Engineer: The binder, a nanobody, covers a mostly helical, largely acidic face of Avd, a bacterial diversity-generating retroelement protein.

The target is: MVELSRMEVRADDVIQYGYIAVKQFPKSEKFVLATRITDTMWELAALISSAIDAQYNSDKIKLMKEADRELRKLRIMVRNSMKLGFLPFKKYEHWSKLNDELGRMIGAWMRQISNRKG

The starting binder is: QVQLQESGGGLVQAGGSLRLSCAASGSTSGIHAMGWYRQAPGKQRELVAVIIRERIFDADSVKGRFTISRDNAKNTVYLQMDSLRPEDTAVYYCNAQVYLGGGSQYWGQGTQVTVSS

Co-folded model of the target and the binder:
Amino acid sequence: MVELSRMEVRADDVIQYGYIAVKQFPKSEKFVLATRITDTMWELAALISSAIDAQYNSDKIKLMKEADRELRKLRIMVRNSMKLGFLPFKKYEHWSKLNDELGRMIGAWMRQISNRKG
Amino acid sequence: QVQLQESGGGLVQAGGSLRLSCAASGSTSGIHAMGWYRQAPGKQRELVAVIIRERIFDADSVKGRFTISRDNAKNTVYLQMDSLRPEDTAVYYCNAQVYLGGGSQYWGQGTQVTVSS
């Protein structure tokens, strides 16, 4: 499926922008919130990569459900970075758009796999 | 950059056991995930088991028979393979996913596991 490589590219986009965004966090948050955000983004990428490499659809779905869960955590941290004043609204808006695009791809892929299993 | 050194492969009878080891060296502080993959002749490489930070995942084909574990102090991951079957015959590859300012995956050279009837 060509969608799988596109999903990895979208995860990279999320990560690349996330690193731009956390550079401007207050010094006190660079070793706390910024670290939690970057760890979450890399876990998300690792889950997607592992799902692509799994042979069976049931394993792919399990890993993608975990990826979706990590993405939900990321959305919460990104939103609160803006609410706490660490992230300007325009950067929050762009980062959120990237996260939403990735979320739609994860959901669409899981539906495609579930439908084919019957 | 990360180097992965695998060991523990070999020939074993069906029903037997093997333990694979993979030691990571080099710039290991950024390793976020380590796991095992396998590739049988004529097949594509497939995920067997992975540890992603504190999360463990085992493929359904090996669940209950293979156990992945990690020694964090030594950056070493193990695959305990029990109740081996001829269809488990493959080259087993260690993988590490590493953050180095852009993300990288590293692969071991592979170790052959052959399960005879």
């Amino acid at each position: 499926m060509v969608e799988l490589s596109r999903m990895e590219v979208r995860a990279d986009d999320v990560i690349q922008y996330g690193y731009i965004a956390v550079k401007q966090f207050p010094k006190s948050e660079k070793f706390v919130l910024a670290t939690r955000i970057t760890d979450t983004m890399w876990e998300l990428a690792a889950l997607i990569s592992s799902a692509i490499d799994a042979q069976y659809n049931s394993d792919k779905i399990k890993l993608m459900k975990e990826a979706d869960r990590e993405l939900r955590k990321l959305r919460i941290m990104v939103r609160n970075s803006m609410k706490l004043g660490f992230l300007p609204f325009k950067k929050y808006e762009h980062w959120s758009k990237l996260n939403d695009e990735l979320g739609r791809m994860i959901g669409a892929w899981m539906r495609q796999i579930s439908n084919r299993k019957g | 950059q990360v180097q992965l050194q695998e060991s523990g492969g070999g020939l074993v009878q069906a029903g037997g056991s093997l333990r694979l080891s993979c030691a990571a060296s080099g710039s290991t502080s950024g390793i976020h995930a380590m796991g095992w993959y396998r590739q049988a002749p004529g097949k594509q490489r497939e995920l067997v088991a992975v540890i992603i930070r504190e999360r463990i995942f085992d493929a359904d084909s090996v669940k209950g028979r293979f156990t992945i574990s990690r020694d964090n102090a030594k950056n070493t991951v193990y695959l305990q393979m029990d109740s081996l079957r001829p269809e488990d015959t493959a080259v087993y590859y260690c993988n590490a996913q590493v953050y180095l300012g852009g993300g990288s995956q590293y692969w071991g050279q592979g170790t052959q596991v052959t399960v005879s009837s």

Analyst: The structures are models, so every effect on binding is a prediction, not a measurement. Numbering runs sequentially along each chain, without an antibody scheme. Each trial makes replacements in the binder and is compared with the template, the best design so far.

Engineer: In CDR1, His32 rests against the target's Trp42. Is predicted binding better after H32N, or not?

Analyst: Not better; about unchanged, so the template stays. Asn32 keeps the contact and hydrogen-bonds to Trp42's backbone, with no evident net benefit.

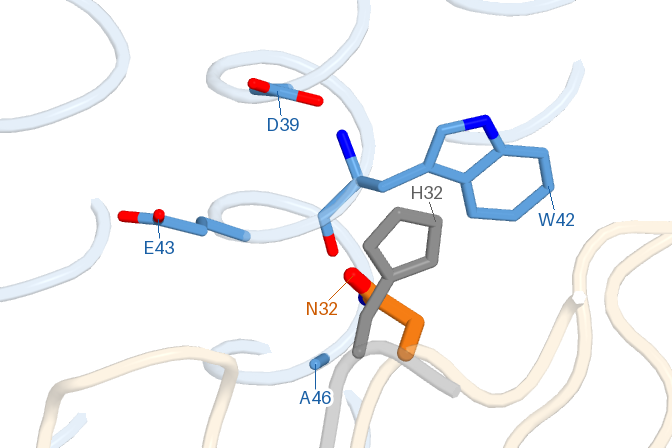
H32N near the target's Trp42 and Glu43, with the old side chain gray, the new one orange and target residues blue. Dashes in these pictures mark polar contacts in a single prediction; the description keeps to bonds found in a majority of the models.

Engineer: Phe57 in CDR2 lies against the target's Asp59, Lys62 and Leu63, and Tyr99 in CDR3 against its Tyr19 and Trp42. Is F57Q+Y99H a predicted gain or loss?

Analyst: Seemingly a large loss. The variant has no reliable modelled placement. Shrinking aromatic contacts at separate sites may be too costly, but I can't divide the blame.

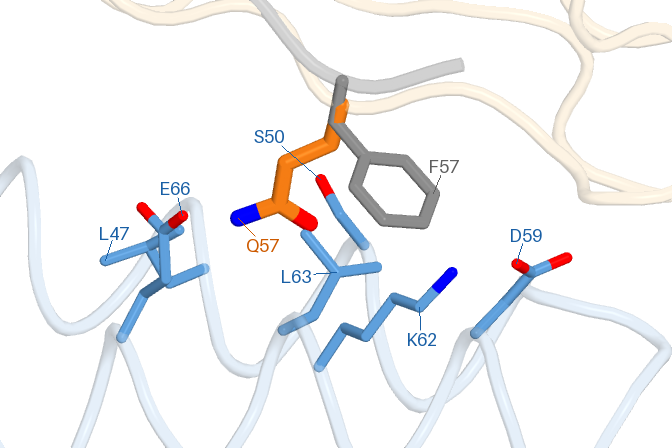
F57Q overlaid on the template's pose, near the target's Asp59, Lys62 and Leu63.

Engineer: Ile52 in CDR2 nestles among the target's Glu43, Ala46 and Leu47. What verdict would you give I52V+Y99T, which also replaces the tyrosine touching Tyr19 and Trp42?

Analyst: Unfavourable; predicted binding goes down. Val52 keeps the same neighbours, Thr99 reaches only Trp42, and the binder's framework Leu47 loses the target's Ser50 and Asp53. The smaller side chains probably fill the interface less well.

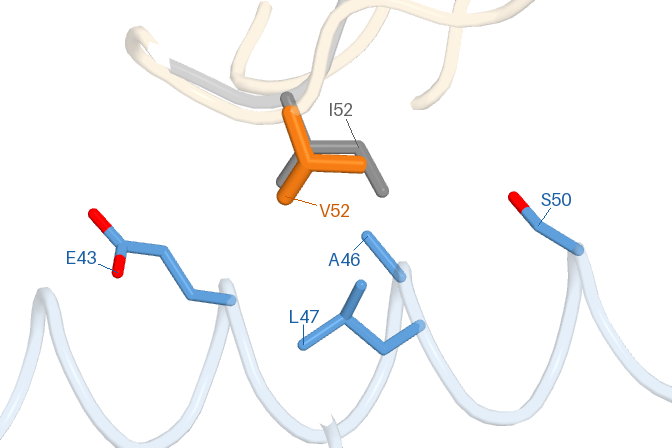
I52V beside the target's Glu43, Ala46 and Leu47.

Engineer: Arg55 in CDR2 forms salt bridges with the target's Glu43, Glu66 and Glu70. R55K+F57L replaces it along with the ring beside Leu63. Which tag fits the prediction: better, worse or tie?

Analyst: Worse. Lys55 pairs only with Glu70, while Leu57 touches Leu63 and Glu66 but leaves Asp59 and Lys62. Framework hydrogen bonds to the target's Asp53 also disappear. Either replacement could be responsible.

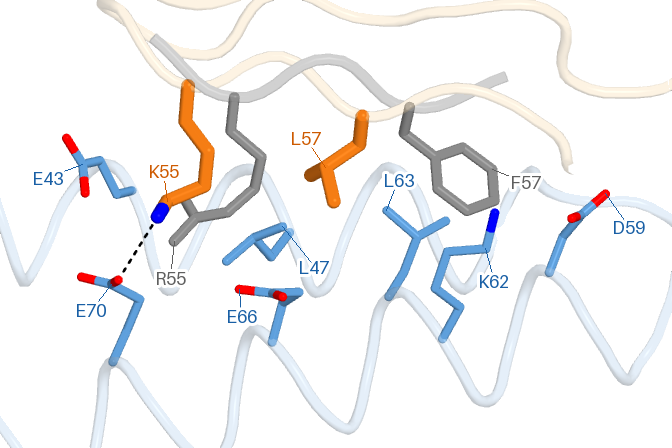
R55K+F57L near the target's Lys62, Leu63, Glu66 and Glu70.

Engineer: Back to Ile52, against the target's Glu43, Ala46 and Leu47. What consequence does I52N have?

Analyst: Predicted binding becomes much weaker, and no convincing complex emerges. Asparagine is similar in size but polar, so I infer that the patch formed by the target's Ala46 and Leu47 needs a hydrophobic partner.

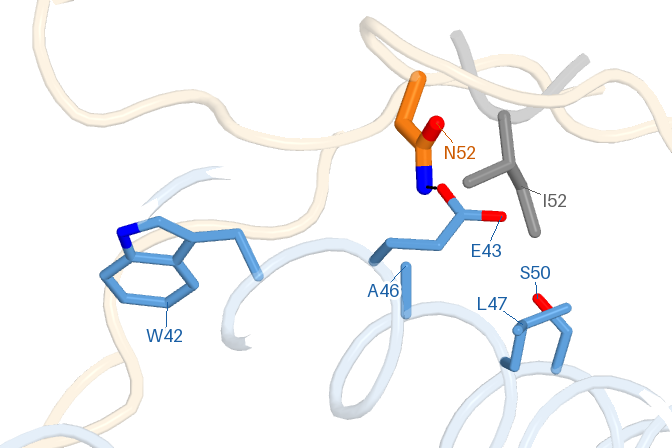
I52N with the target's Glu43, Ala46 and Leu47.

Engineer: The binder's Arg53, in CDR2, pairs with the target's Asp39 and Glu43. Is modelled binding better after R53E?

Analyst: No, it's worse. Glu53 still touches Glu43, but the salt bridges are gone. Putting a carboxylate among acidic residues likely turns attraction into repulsion.

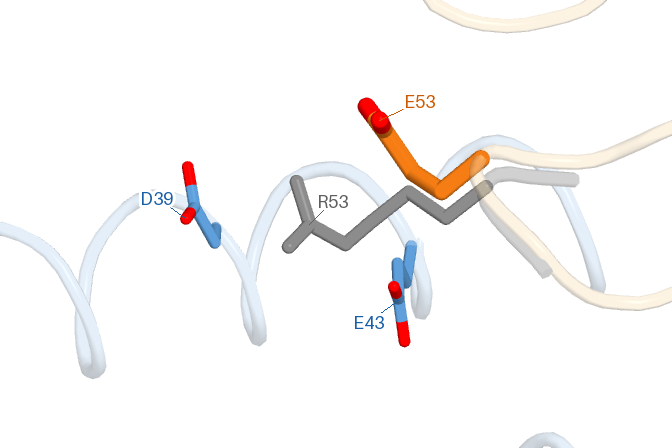
R53E facing the target's Asp39 and Glu43.

Engineer: F57S+Y99R replaces the ring against the target's Asp59, Lys62 and Leu63, and the one against Tyr19 and Trp42. A gain or a loss in the models?

Analyst: Seemingly a loss. Ser57 only grazes the target, Arg99 lies against Trp42, and framework hydrogen bonds to the target's Asp53 vanish. Serine probably leaves Leu63 poorly covered, though this trial alone can't separate the replacements.

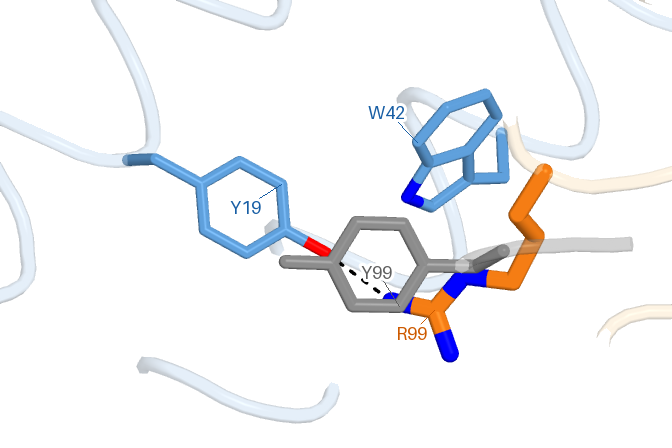
Y99R near the target's Tyr19 and Trp42.

Engineer: Then what is the verdict on Y99R alone, again replacing the tyrosine beside the target's Tyr19 and Trp42?

Analyst: Favourable; predicted binding goes up, and this becomes the template. Arg99 gives up Tyr19 but keeps Trp42 and forms a salt bridge with Asp39. Its long chain apparently serves both the ring and the acid. That points to F57S as the liability in the previous trial.

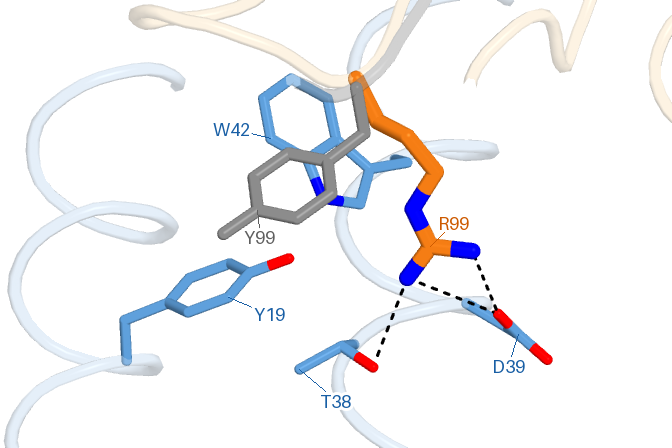
Y99R among the target's Tyr19, Asp39 and Trp42.

Engineer: I52L+R99V changes the isoleucine on the target's Ala46 and Leu47, and the new arginine on Asp39 and Trp42. Better, worse or tie?

Analyst: A predicted tie, so the template stands. Leu52 keeps isoleucine's neighbours, and Val99 touches Trp42 without the salt bridge. The binder's Arg53 lets go of the target's Glu43, which His32 now hydrogen-bonds to. Those gains and losses may cancel, so the charge at 99 looks dispensable in this combination.

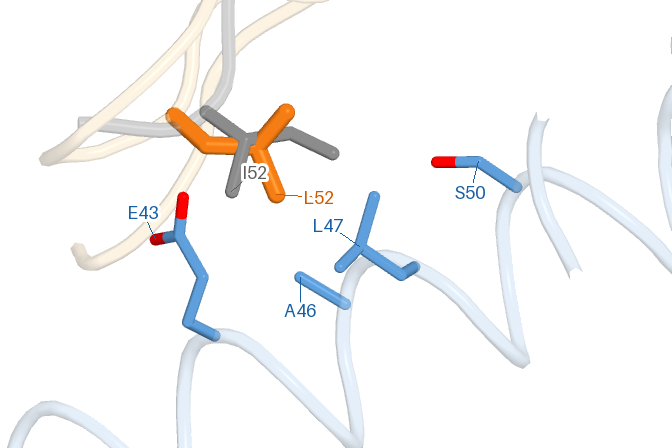
I52L against the target's Glu43, Ala46 and Leu47.

Engineer: The binder's Arg53 bridges to the target's Asp39 and Glu43, and Gln97 in CDR3 touches its Ala46. What follows from R53K+Q97H?

Analyst: Binding is expected to weaken. Lys53 keeps the Asp39 salt bridge but not the one to Glu43, and His97 leaves Ala46, merely brushing Ser49. Arginine's broad charged group may span the acids better, but either replacement could account for the decline.

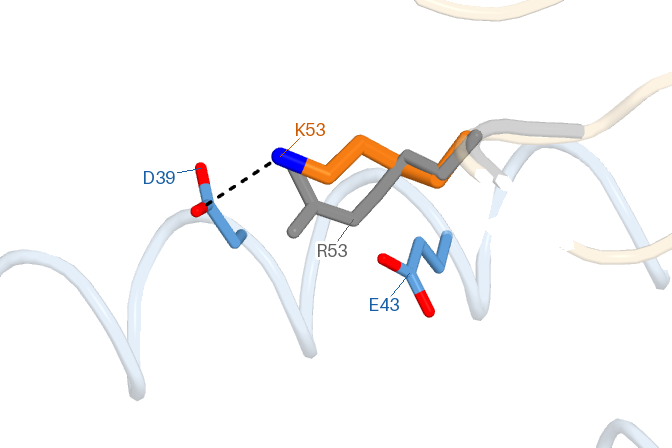
R53K beside the target's Asp39 and Glu43.

Engineer: Arg55 pairs with the target's Glu43, Glu66 and Glu70, and Gln105 in CDR3 hydrogen-bonds to its Ser49. Is predicted binding better after R55K+Q105R, or not?

Analyst: Better, yes, and both replacements enter the template. Arg105 forms a salt bridge with the target's Asp53. Lys55 pairs only with Glu70 and sits near the like-charged Lys73. The new bridge is the more plausible source of the gain, although neither replacement is tested alone.

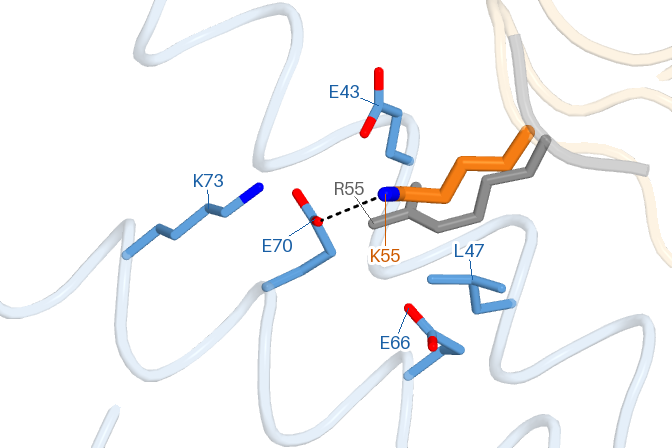
R55K near the target's Glu43, Glu66, Glu70 and Lys73.

Engineer: F57K+R105S replaces the ring against the target's Lys62 and Leu63, and the arginine paired with its Asp53. Gain or loss?

Analyst: A large predicted loss, with no trustworthy docked arrangement. Lysine would bring positive charge near Lys62, and serine cannot make the salt bridge. Both may contribute.

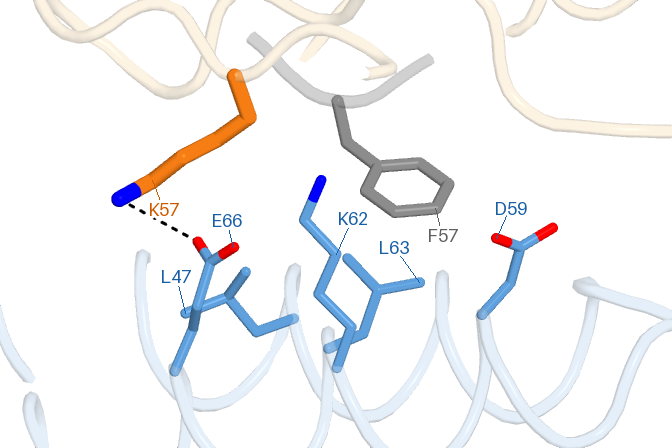
F57K with the target's Asp59, Lys62 and Leu63.

Engineer: Ala33 in CDR1 just grazes the target's Ala46, which Gln97 rests against. Your verdict on A33I+Q97T?

Analyst: Strongly unfavourable; modelled binding drops sharply. Ile33 now presses against Ala46, while Thr97 has no lasting contact. Crowding at 33 or lost reach at 97 could matter, but the contacts don't explain so large a fall.

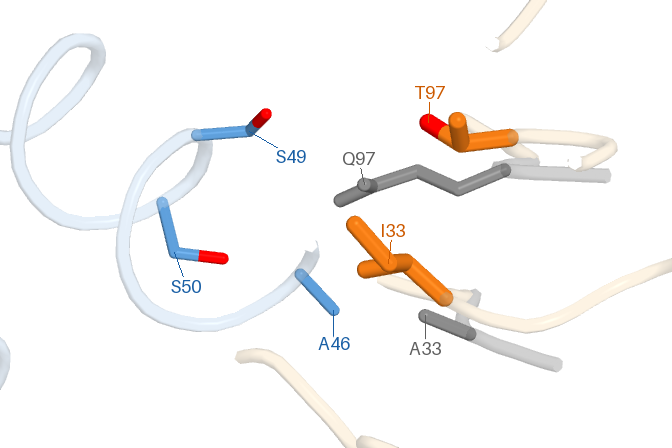
A33I+Q97T near the target's Ala46, Ser49 and Ser50.

Engineer: Arg99 meets the target's Asp39 and Trp42, while Leu100 in CDR3 only skims Trp42. How would you tag R99L+L100F?

Analyst: Worse, by prediction. Both new residues touch Trp42, and Phe100 also reaches Asp12, but the salt bridge from 99 is gone. Extra hydrophobic contact apparently doesn't compensate here. Since the Val99 variant ties without that bridge, its loss may be only part of the reason.

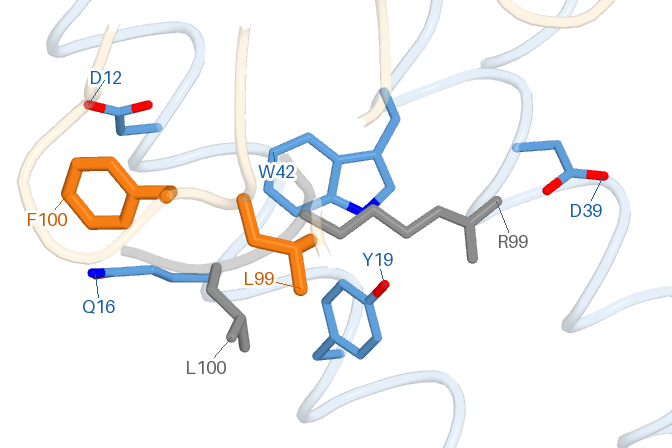
R99L+L100F near the target's Asp12, Asp39 and Trp42.

Engineer: Phe57 still lies against the target's Asp59, Lys62 and Leu63. What consequence does F57W have?

Analyst: Computed binding becomes weaker. Trp57 keeps Lys62 and Leu63 and adds the target's Leu47 and Glu66, but loses Asp59. Touching more is evidently not enough; phenylalanine's size and shape seem to fit this site better.

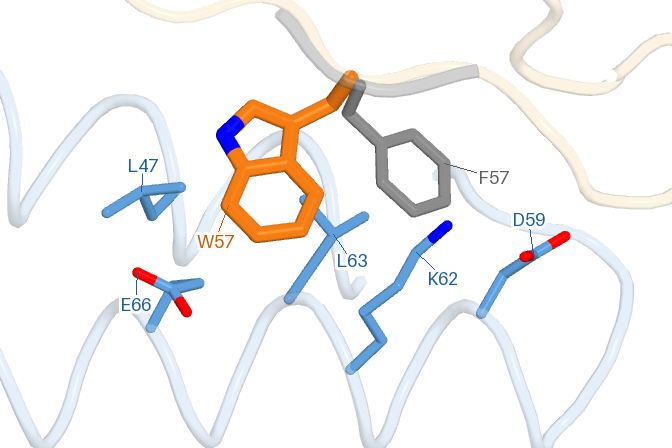
F57W among the target's Leu47, Lys62, Leu63 and Glu66.

Engineer: The binder's Ala59, in CDR2, hardly reaches the target's Asp59. Is binding better after A59N?

Analyst: No, it's predicted to be worse. Asn59 makes only glancing contact with the target's Tyr56 and Asp59. The contacts offer no clear explanation.

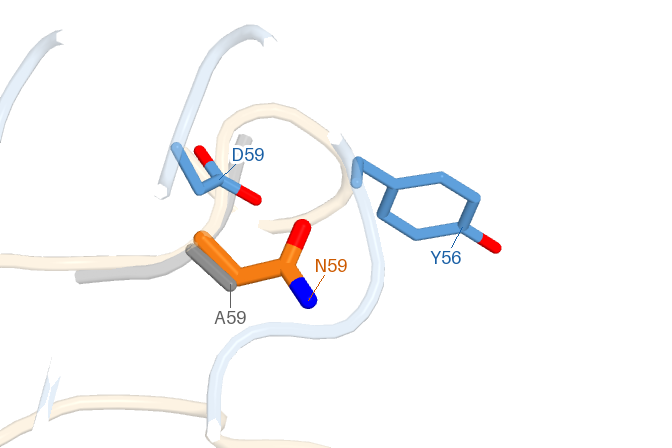
A59N near the target's Tyr56 and Asp59.

Engineer: Arg105 forms a salt bridge with the target's Asp53. Is R105K a gain or a loss in the models?

Analyst: Seemingly neither; a wash, and arginine stays. Lys105 keeps the bridge and hydrogen-bonds to Ser49, while the binder's Tyr37 loses its hydrogen bond to Asp53. Either positive side chain appears to serve.

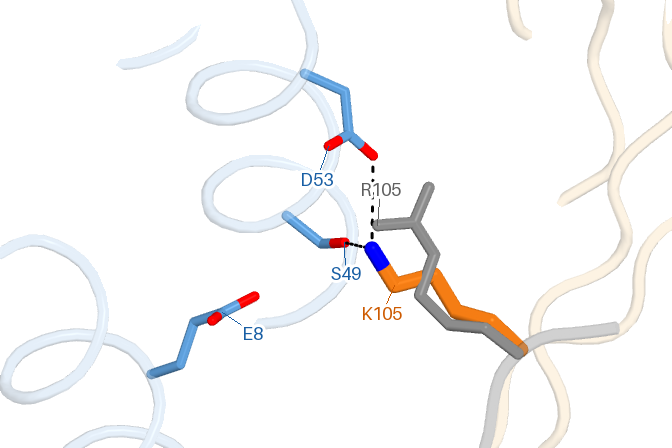
R105K beside the target's Ser49 and Asp53.

Engineer: His32 rests on the target's Trp42, and Leu100 skims it. What verdict would you give H32N+L100R?

Analyst: Favourable; predicted binding goes up, and the template takes both. Asn32 again hydrogen-bonds to Trp42's backbone, while Arg100 only brushes that residue. H32N alone is neutral in the starting design, which hints at L100R or the combination. Added positive charge may suit this acidic face, but no direct contact of Arg100 explains the gain.

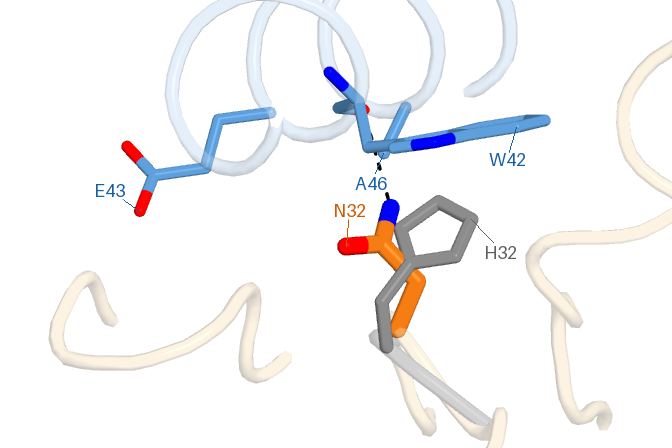
H32N beside the target's Trp42, Glu43 and Ala46.

Engineer: Asn32 hydrogen-bonds to the backbone of the target's Trp42, and Arg99 engages Trp42 and Asp39. Is N32F+R99Y predicted better, worse or a tie?

Analyst: Worse. Phe32 lies against Trp42 and Ala46, and Tyr99 against Trp42, but the hydrogen bond and salt bridge are lost. Aromatic bulk seems a poor exchange for them, though the individual effects are unresolved.

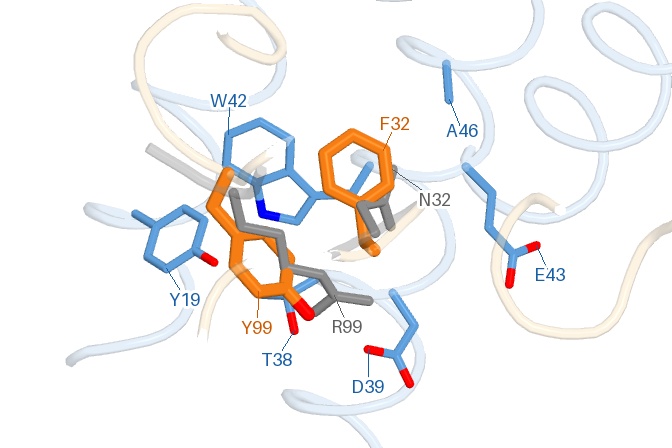
N32F+R99Y near the target's Asp39, Trp42 and Ala46.

Engineer: Which design comes out best overall?

Analyst: The one carrying H32N+R55K+Y99R+L100R+Q105R. It is predicted to bind far better than the start, with a confidently modelled interface.

Its sequence is: QVQLQESGGGLVQAGGSLRLSCAASGSTSGINAMGWYRQAPGKQRELVAVIIREKIFDADSVKGRFTISRDNAKNTVYLQMDSLRPEDTAVYYCNAQVRRGGGSRYWGQGTQVTVSS

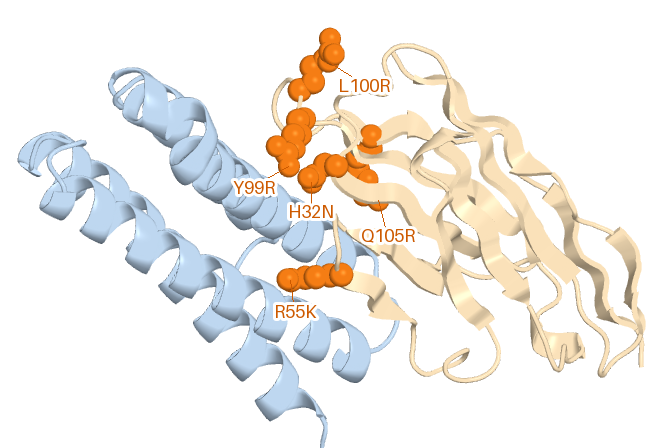
The whole final complex, with the target pale blue, the binder pale orange and side chains that differ from the start as orange spheres.

Engineer: So what does this target want from a binder?

Analyst: The predictions favor well-fitted hydrophobic contacts surrounded by positive charges that reach the target's acids. Position 52 wants isoleucine, or perhaps leucine, against the target's Ala46 and Leu47. Position 57 wants phenylalanine against Lys62 and Leu63; every variant replacing it fares worse.

For charge, they favor arginine at binder position 53 for Asp39 and Glu43, and arginine at 99 for Asp39 and Trp42. Lys55 pairs with Glu43 and Glu70 in the final model, and arginine or lysine at 105 suits the target's Asp53. Asn32 and Arg100 help as a pair. The binder's framework also contributes, with Tyr37 and Leu47 against the target's Asp53, and Asp60 engaging its Ser58 and Lys62.

The models argue against a polar residue at 52, an acid at 53, tryptophan at 57, asparagine at 59, and trading the polar contacts around the target's Trp42 for hydrophobic bulk. Gln97 and Ala33 are safest left alone, though that evidence comes only from paired replacements.